# Reading a nanobody interface, mutation by mutation

The target is a Planctomycetota protein annotated as "Signal peptide prediction": MRIIRYLWASPYTALGCLVGATALATGGSGKLVDGVWEFHGGAAVRFLNRLPLPNVAAITLGHSVIGRTAQALEDTRSHERVHVRQFERWGFFMGPAYLGCSVVLWLRGRDYYRDNPFEREAYAKQ

The starting binder is a nanobody: QVQLQESGGGLVQPGGSLRLSCAASGSLSSSYYMGWYRQPPGKQREWVATIDYDGYTWYADSVKGRFAISRDNAKNTVYLQMNDLKPEDTAVYYCNAHDVTHPSWGQGTQVTVSS

Co-folded model of the target and the binder:
Amino acid sequence: MRIIRYLWASPYTALGCLVGATALATGGSGKLVDGVWEFHGGAAVRFLNRLPLPNVAAITLGHSVIGRTAQALEDTRSHERVHVRQFERWGFFMGPAYLGCSVVLWLRGRDYYRDNPFEREAYAKQ
Amino acid sequence: QVQLQESGGGLVQPGGSLRLSCAASGSLSSSYYMGWYRQPPGKQREWVATIDYDGYTWYADSVKGRFAISRDNAKNTVYLQMNDLKPEDTAVYYCNAHDVTHPSWGQGTQVTVSS
Repeated sequence: MRIIRYLWASPYTALGCLVGATALATGGSGKLVDGVWEFHGGAAVRFLNRLPLPNVAAITLGHSVIGRTAQALEDTRSHERVHVRQFERWGFFMGPAYLGCSVVLWLRGRDYYRDNPFEREAYAKQ
Repeated sequence: QVQLQESGGGLVQPGGSLRLSCAASGSLSSSYYMGWYRQPPGKQREWVATIDYDGYTWYADSVKGRFAISRDNAKNTVYLQMNDLKPEDTAVYYCNAHDVTHPSWGQGTQVTVSS
């Protein structure tokens, strides 16, 4: 079961680990926590600054999490682990599903982040 | 900041039922989550159930089908109906409310399931 979930989410995990590798090469750190790679510092901070989201502390990509600092990773761990489970369920389709929900919410004048069903689940279960 | 007061805990036999209540005082934003967590003896606090600002509910797998969360907006109170209680449900149950930025916790109420 776990191997199938890992493979299903693997395109996103690969992307997250590429960002993580740049963090490691530029003075950041990474470690494996309960089957999820967590990276912070270095180039990861620049990556987070380029996202179209205000004040991002951490972001999940498959079985990887990119955070600004070790504290940000710790503070958001429960929230981001809900996103890991979402990637395990949705796999390849997670990106289009998340973005599609945000676009619909934006077109309806709603908060495209806070009202997004994926974020609502993460806040409810964190 | 919201203040939360839990009630309804106690000792119950296996298979029994309890209803926990959490009364909120103060201002809640229009986009808030209220829920229940529990801390079993010697274990870390774990999530149990949540009800959100639109009335949607979520449950931990261990309690699905046995517990029901509900809300009374007139009384600013959230309830956790716990049915078919098992010894592993023994824990201190905490009420939680947050609007994404400002979490509030109750003091906790003990639930003990024992013969």

The site comprises the target's helical R120, E121, Y123, A124 and K125, and its loop residues R114 and Q126. Numbering runs sequentially along each chain, not by an antibody scheme. Every structure and outcome here is computed, not measured. Each round mutates the template, the best binder so far.

## Round 1

Y33 in CDR1 rests on the target's Y123 and A124. In CDR2, T50 hydrogen-bonds to target A124, Y53 touches D115 and R120, and W58 covers E121, A124 and K125. Does Y33→V + T50→F + Y53→N + W58→I bind more tightly or more loosely?

Far more loosely, by prediction, with no reliable pose. Removing three aromatic rings and a hydrogen-bonding hydroxyl may strip too much away.

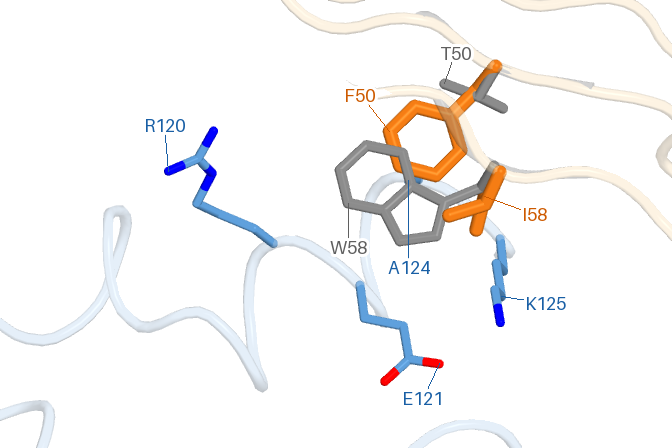
W58→I and T50→F overlaid on the earlier pose near target R120, E121, A124 and K125, with old side chains gray, new ones orange and target residues blue. These views use one predicted model apiece and draw its polar contacts as dashes; only those that persist from model to model count as bonds in the text.

## Round 2

D99 in CDR3 only grazes the target's R114. Is the interaction likely to be reinforced by D99→S?

No, it is likely left as is, and the template stays. Serine finds no lasting contact, suggesting a peripheral position.

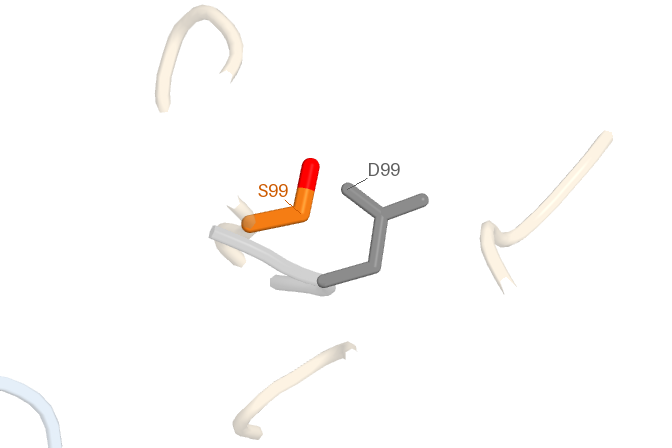
D99→S, with no target residue close enough to draw.

## Round 3

H98 in CDR3 leans on the target's Y123 and hydrogen-bonds to its backbone. Does H98→Y disrupt association?

Yes, predicted association suffers, and the pose becomes uncertain. Here the longer tyrosine may be unable to replace histidine's hydrogen bond.

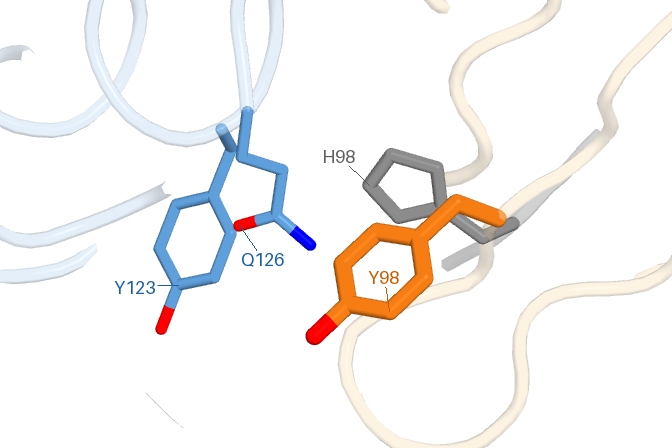
H98→Y beside target Y123 and Q126.

## Round 4

Y33, H98 and V100 all meet the target's Y123, V100 also touches R114, and Y53 reaches D115 and R120. Does Y33→E + Y53→N + H98→M + V100→I tighten or loosen binding?

Predicted binding loosens greatly, leaving no dependable pose. The pocket around target Y123 is plausibly spoiled, though no single mutation can be blamed.

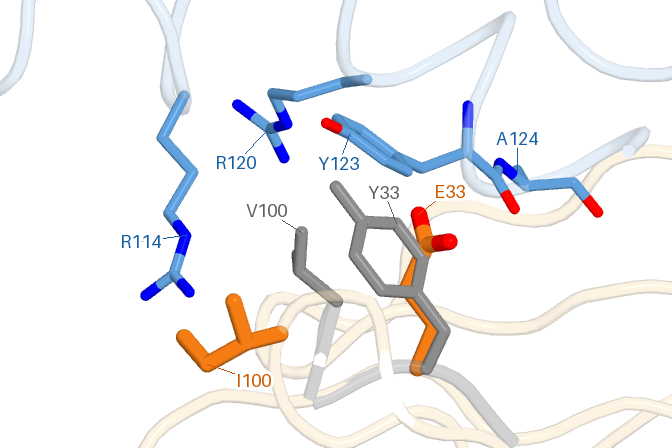
V100→I and Y33→E overlaid on the earlier pose near target R114, R120, Y123 and A124.

## Round 5

D52 and D54 in CDR2 form salt bridges with the target's R120, while Y33 and T50 contact A124. Is the interaction reinforced by Y33→W + T50→V + D52→R + D54→L?

No, it is likely badly undermined, and no convincing pose emerges. Losing both acids and placing a positive charge near target R120 could contribute, as could tryptophan's bulk.

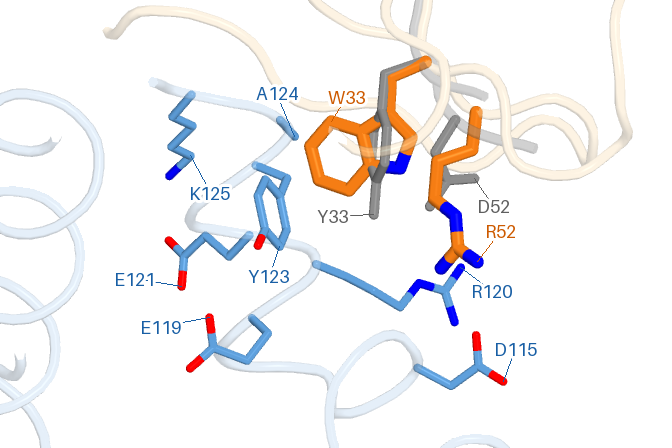
Y33→W and D52→R overlaid on the earlier pose near target D115, R120, Y123 and A124.

## Round 6

V100 in CDR3 lies against the target's R114 and Y123. Does V100→Y disrupt association?

No, association is predicted to improve, and this variant becomes the template. Y100 keeps both partners, and its broad ring probably suits their flat guanidinium and aromatic groups.

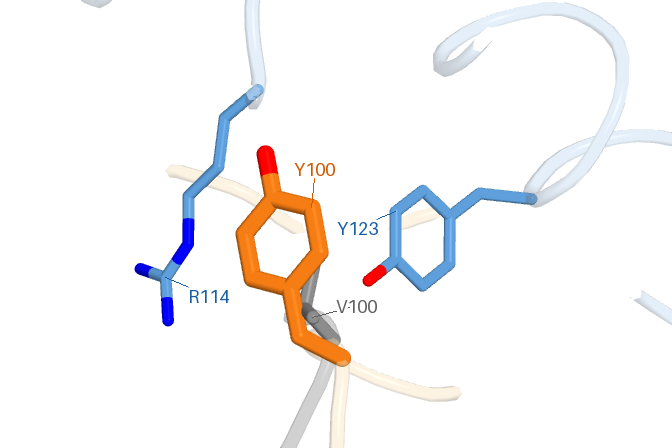
V100→Y beside target R114 and Y123.

## Round 7

D52 pairs with the target's R120, Y53 touches R114, D115 and R120, and H98 holds Y123. P103 in CDR3 has no stable partner. Does D52→S + Y53→L + H98→Y + P103→R bind more tightly or more loosely?

More tightly, in the model, so all four mutations join the template. S52 hydrogen-bonds to target R120, and Y98 lies against Y123 and Q126. R103 hydrogen-bonds to the backbone of target Q126 and, like framework Y37, now presses against that residue.

L53 loses contact, D54 and Y56 stop packing against target R120, and D54 gives up a salt bridge to R110. The new grip on target Q126 may outweigh these losses. H98→Y hurt alone in round 3, so its effect may depend on its neighbors.

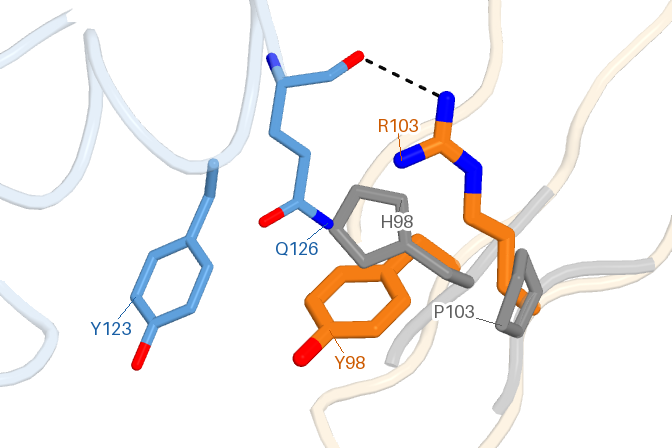
H98→Y and P103→R beside target Y123 and Q126.

## Round 8

Y33 still sits against the target's Y123 and A124. Is the interaction reinforced by Y33→S?

No, it is likely severely undermined, with no trustworthy pose. Serine keeps a hydroxyl but lacks the ring that presumably fills this space.

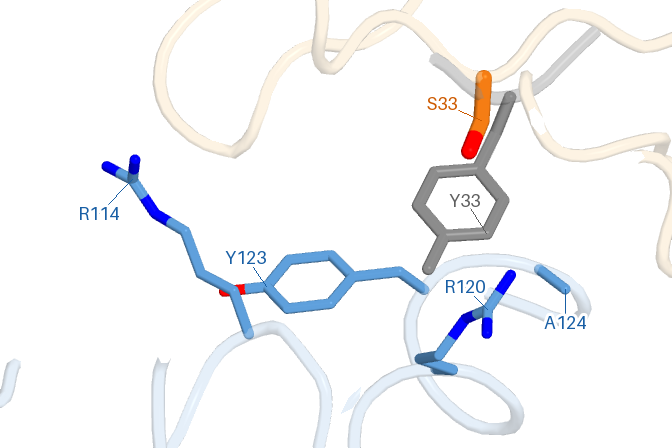
Y33→S near target R114, R120, Y123 and A124.

## Round 9

T50 bonds to the target's A124, D54 pairs with R120, and Y98 and R103 hold Q126. Does T50→D + D54→Y + Y98→W + R103→S disrupt association?

Yes, heavily, the prediction says, and the binder docks differently. D50 now pairs with target R120 and W98 meets R114, while Y54 and S103 find no regular partner. The new salt bridge apparently cannot replace the original arrangement.

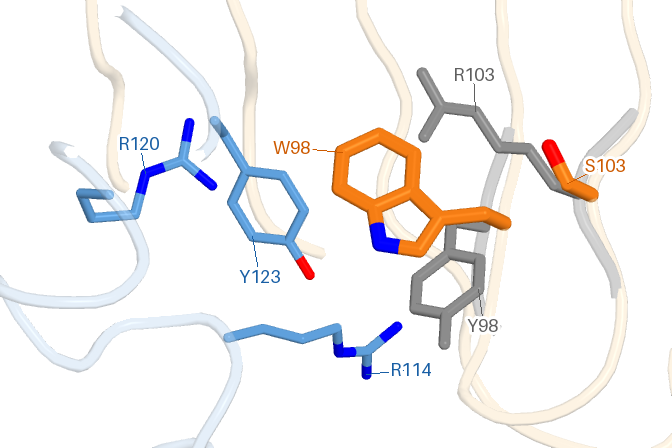
Y98→W and R103→S near target R114, R120 and Y123, with the old binder overlaid on the new pose.

## Round 10

Y100 spans the target's R114 and Y123. Does Y100→K tighten or loosen binding?

It loosens predicted binding. K100 touches only target R114, and Y37 and R103 no longer press on Q126. A flexible positive chain beside arginine seems a poor substitute for a ring.

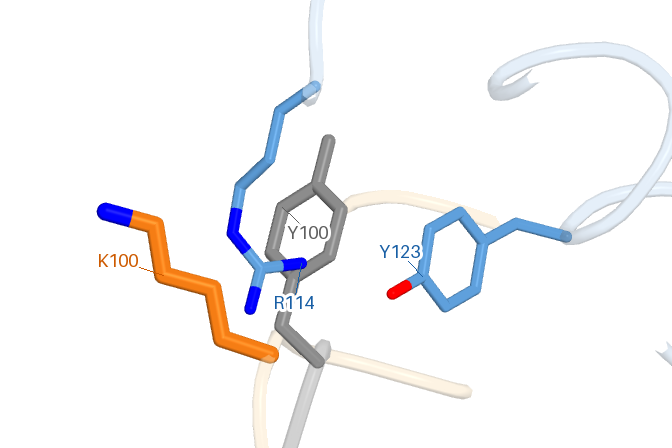
Y100→K beside target R114 and Y123.

## Round 11

Is the interaction reinforced by Y33→H, which puts a different ring where tyrosine meets the target's Y123 and A124?

No, it is likely much weakened, and the model settles on no pose. Histidine is smaller and more polar, so aromaticity alone seems insufficient.

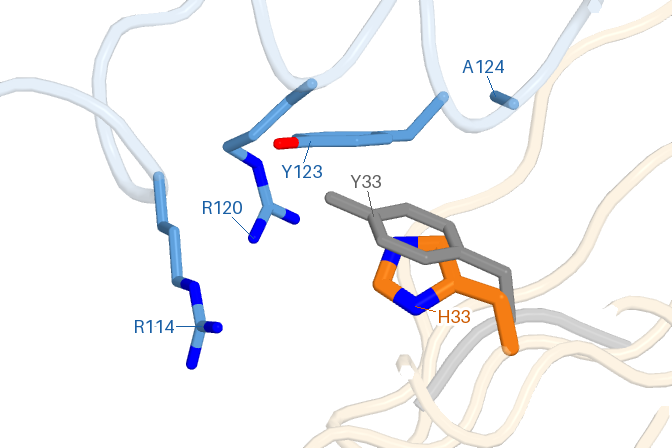
Y33→H overlaid on the earlier pose near target R114, R120, Y123 and A124.

## Round 12

Does Y100→I, replacing the ring that lies on the target's R114 and Y123, disrupt association?

Yes, predicted association falls sharply, with no credible pose. A branched chain probably covers these flat groups poorly, though the contacts do not explain why the similar valine held a pose in the starting binder.

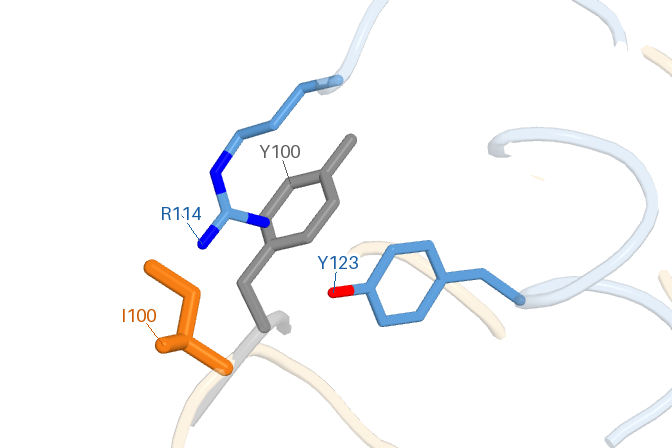
Y100→I near target R114 and Y123.

## Round 13

D54 pairs with the target's R120, W58 covers R120, A124 and K125, and Y98 and Y100 share Y123. Does D54→P + W58→Y + Y98→V + Y100→S bind more tightly or more loosely?

Much more loosely, by prediction, and the pose is unresolved. Losing an acid and two CDR3 rings together may remove too much support.

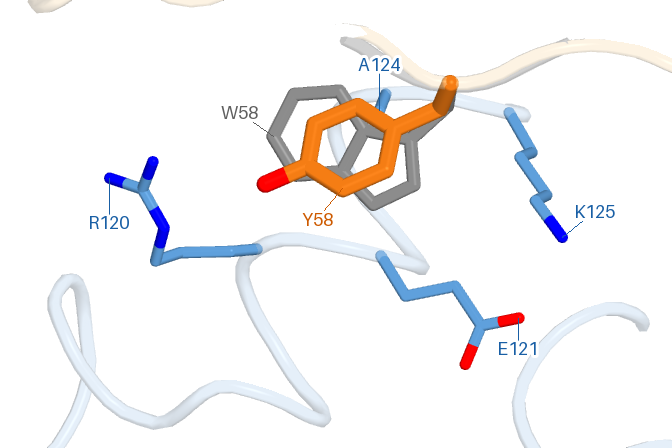
W58→Y overlaid on the earlier pose near target R120, E121, A124 and K125.

## Round 14

S52 and D54 engage the target's R120, Y56 brushes it, and Y98 contacts Y123 and Q126. Is the interaction reinforced by S52→D + D54→E + Y56→D + Y98→R?

No, it is likely undermined. D52 and D56 form salt bridges with target R120, and R98 hydrogen-bonds to the Y123 and A124 backbone. However, E54 disengages, and Y37 and R103 stop packing against target Q126. The added polar contacts seem not to repay those losses.

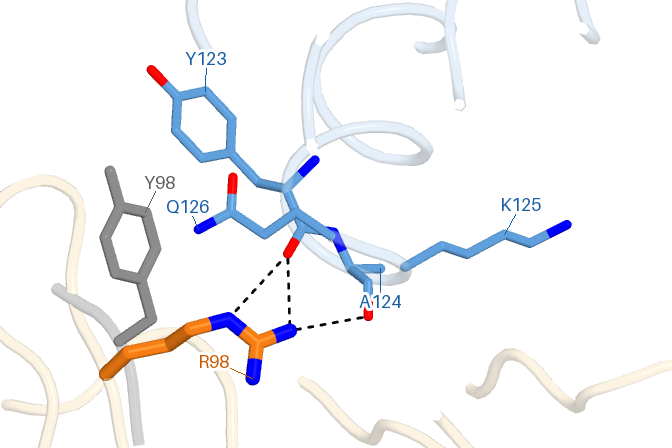
Y98→R beside target Y123, A124, K125 and Q126.

## Round 15

Y32 in CDR1 skims the target's R120, S52 and D54 bond to it, and W58 covers it along with A124 and K125. Does Y32→M + S52→T + D54→E + W58→Y disrupt association?

Yes, strongly, in the model. E54 keeps the salt bridge, but T52 hardly reaches target R120, M32 makes no lasting contact, and Y58 covers only A124 and K125. R103 also stops packing against target Q126. These small losses may add up.

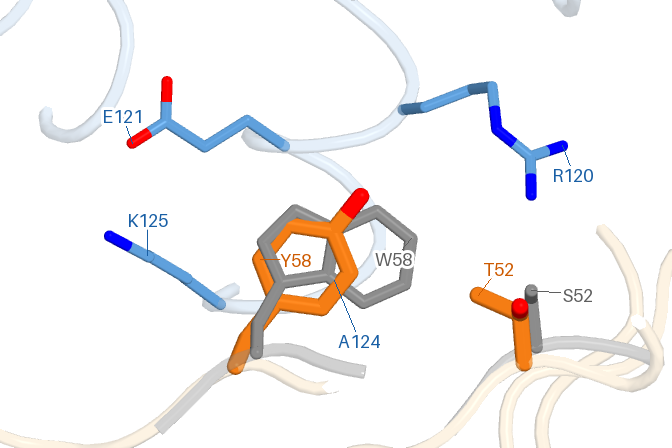
W58→Y and S52→T beside target R120, E121, A124 and K125.

## What does this target want from a binder?

The best design comes from round 7 and carries D52→S + Y53→L + H98→Y + V100→Y + P103→R: QVQLQESGGGLVQPGGSLRLSCAASGSLSSSYYMGWYRQPPGKQREWVATISLDGYTWYADSVKGRFAISRDNAKNTVYLQMNDLKPEDTAVYYCNAYDYTHRSWGQGTQVTVSS

It is predicted to bind far better than the starting nanobody, with moderate confidence in its interface.

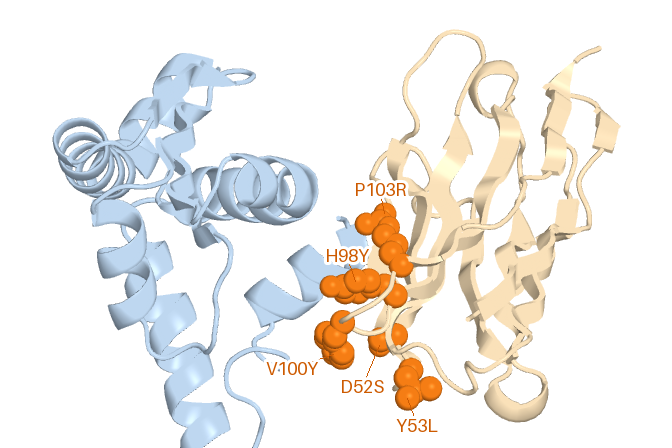
The final complex, with the target pale blue, the binder pale orange and the changed side chains as orange spheres.

The predictions favor tyrosine at binder positions 33 and 100, both against the target's Y123. These are the best-supported preferences, since single mutations test them.

The other preferences rest on combined mutations or contacts alone. Target R120 is met by a small hydroxyl side chain at 52, aspartate at 54 and tryptophan at 58. T50 and framework W47 hydrogen-bond to the backbone of target A124, while Y37, Y98 and R103 gather around the terminal Q126.

The predictions argue against smaller residues at 33, lysine or isoleucine at 100, and introducing Y98 alone into the starting binder. They also discourage trading the packing around target Q126 for extra salt bridges.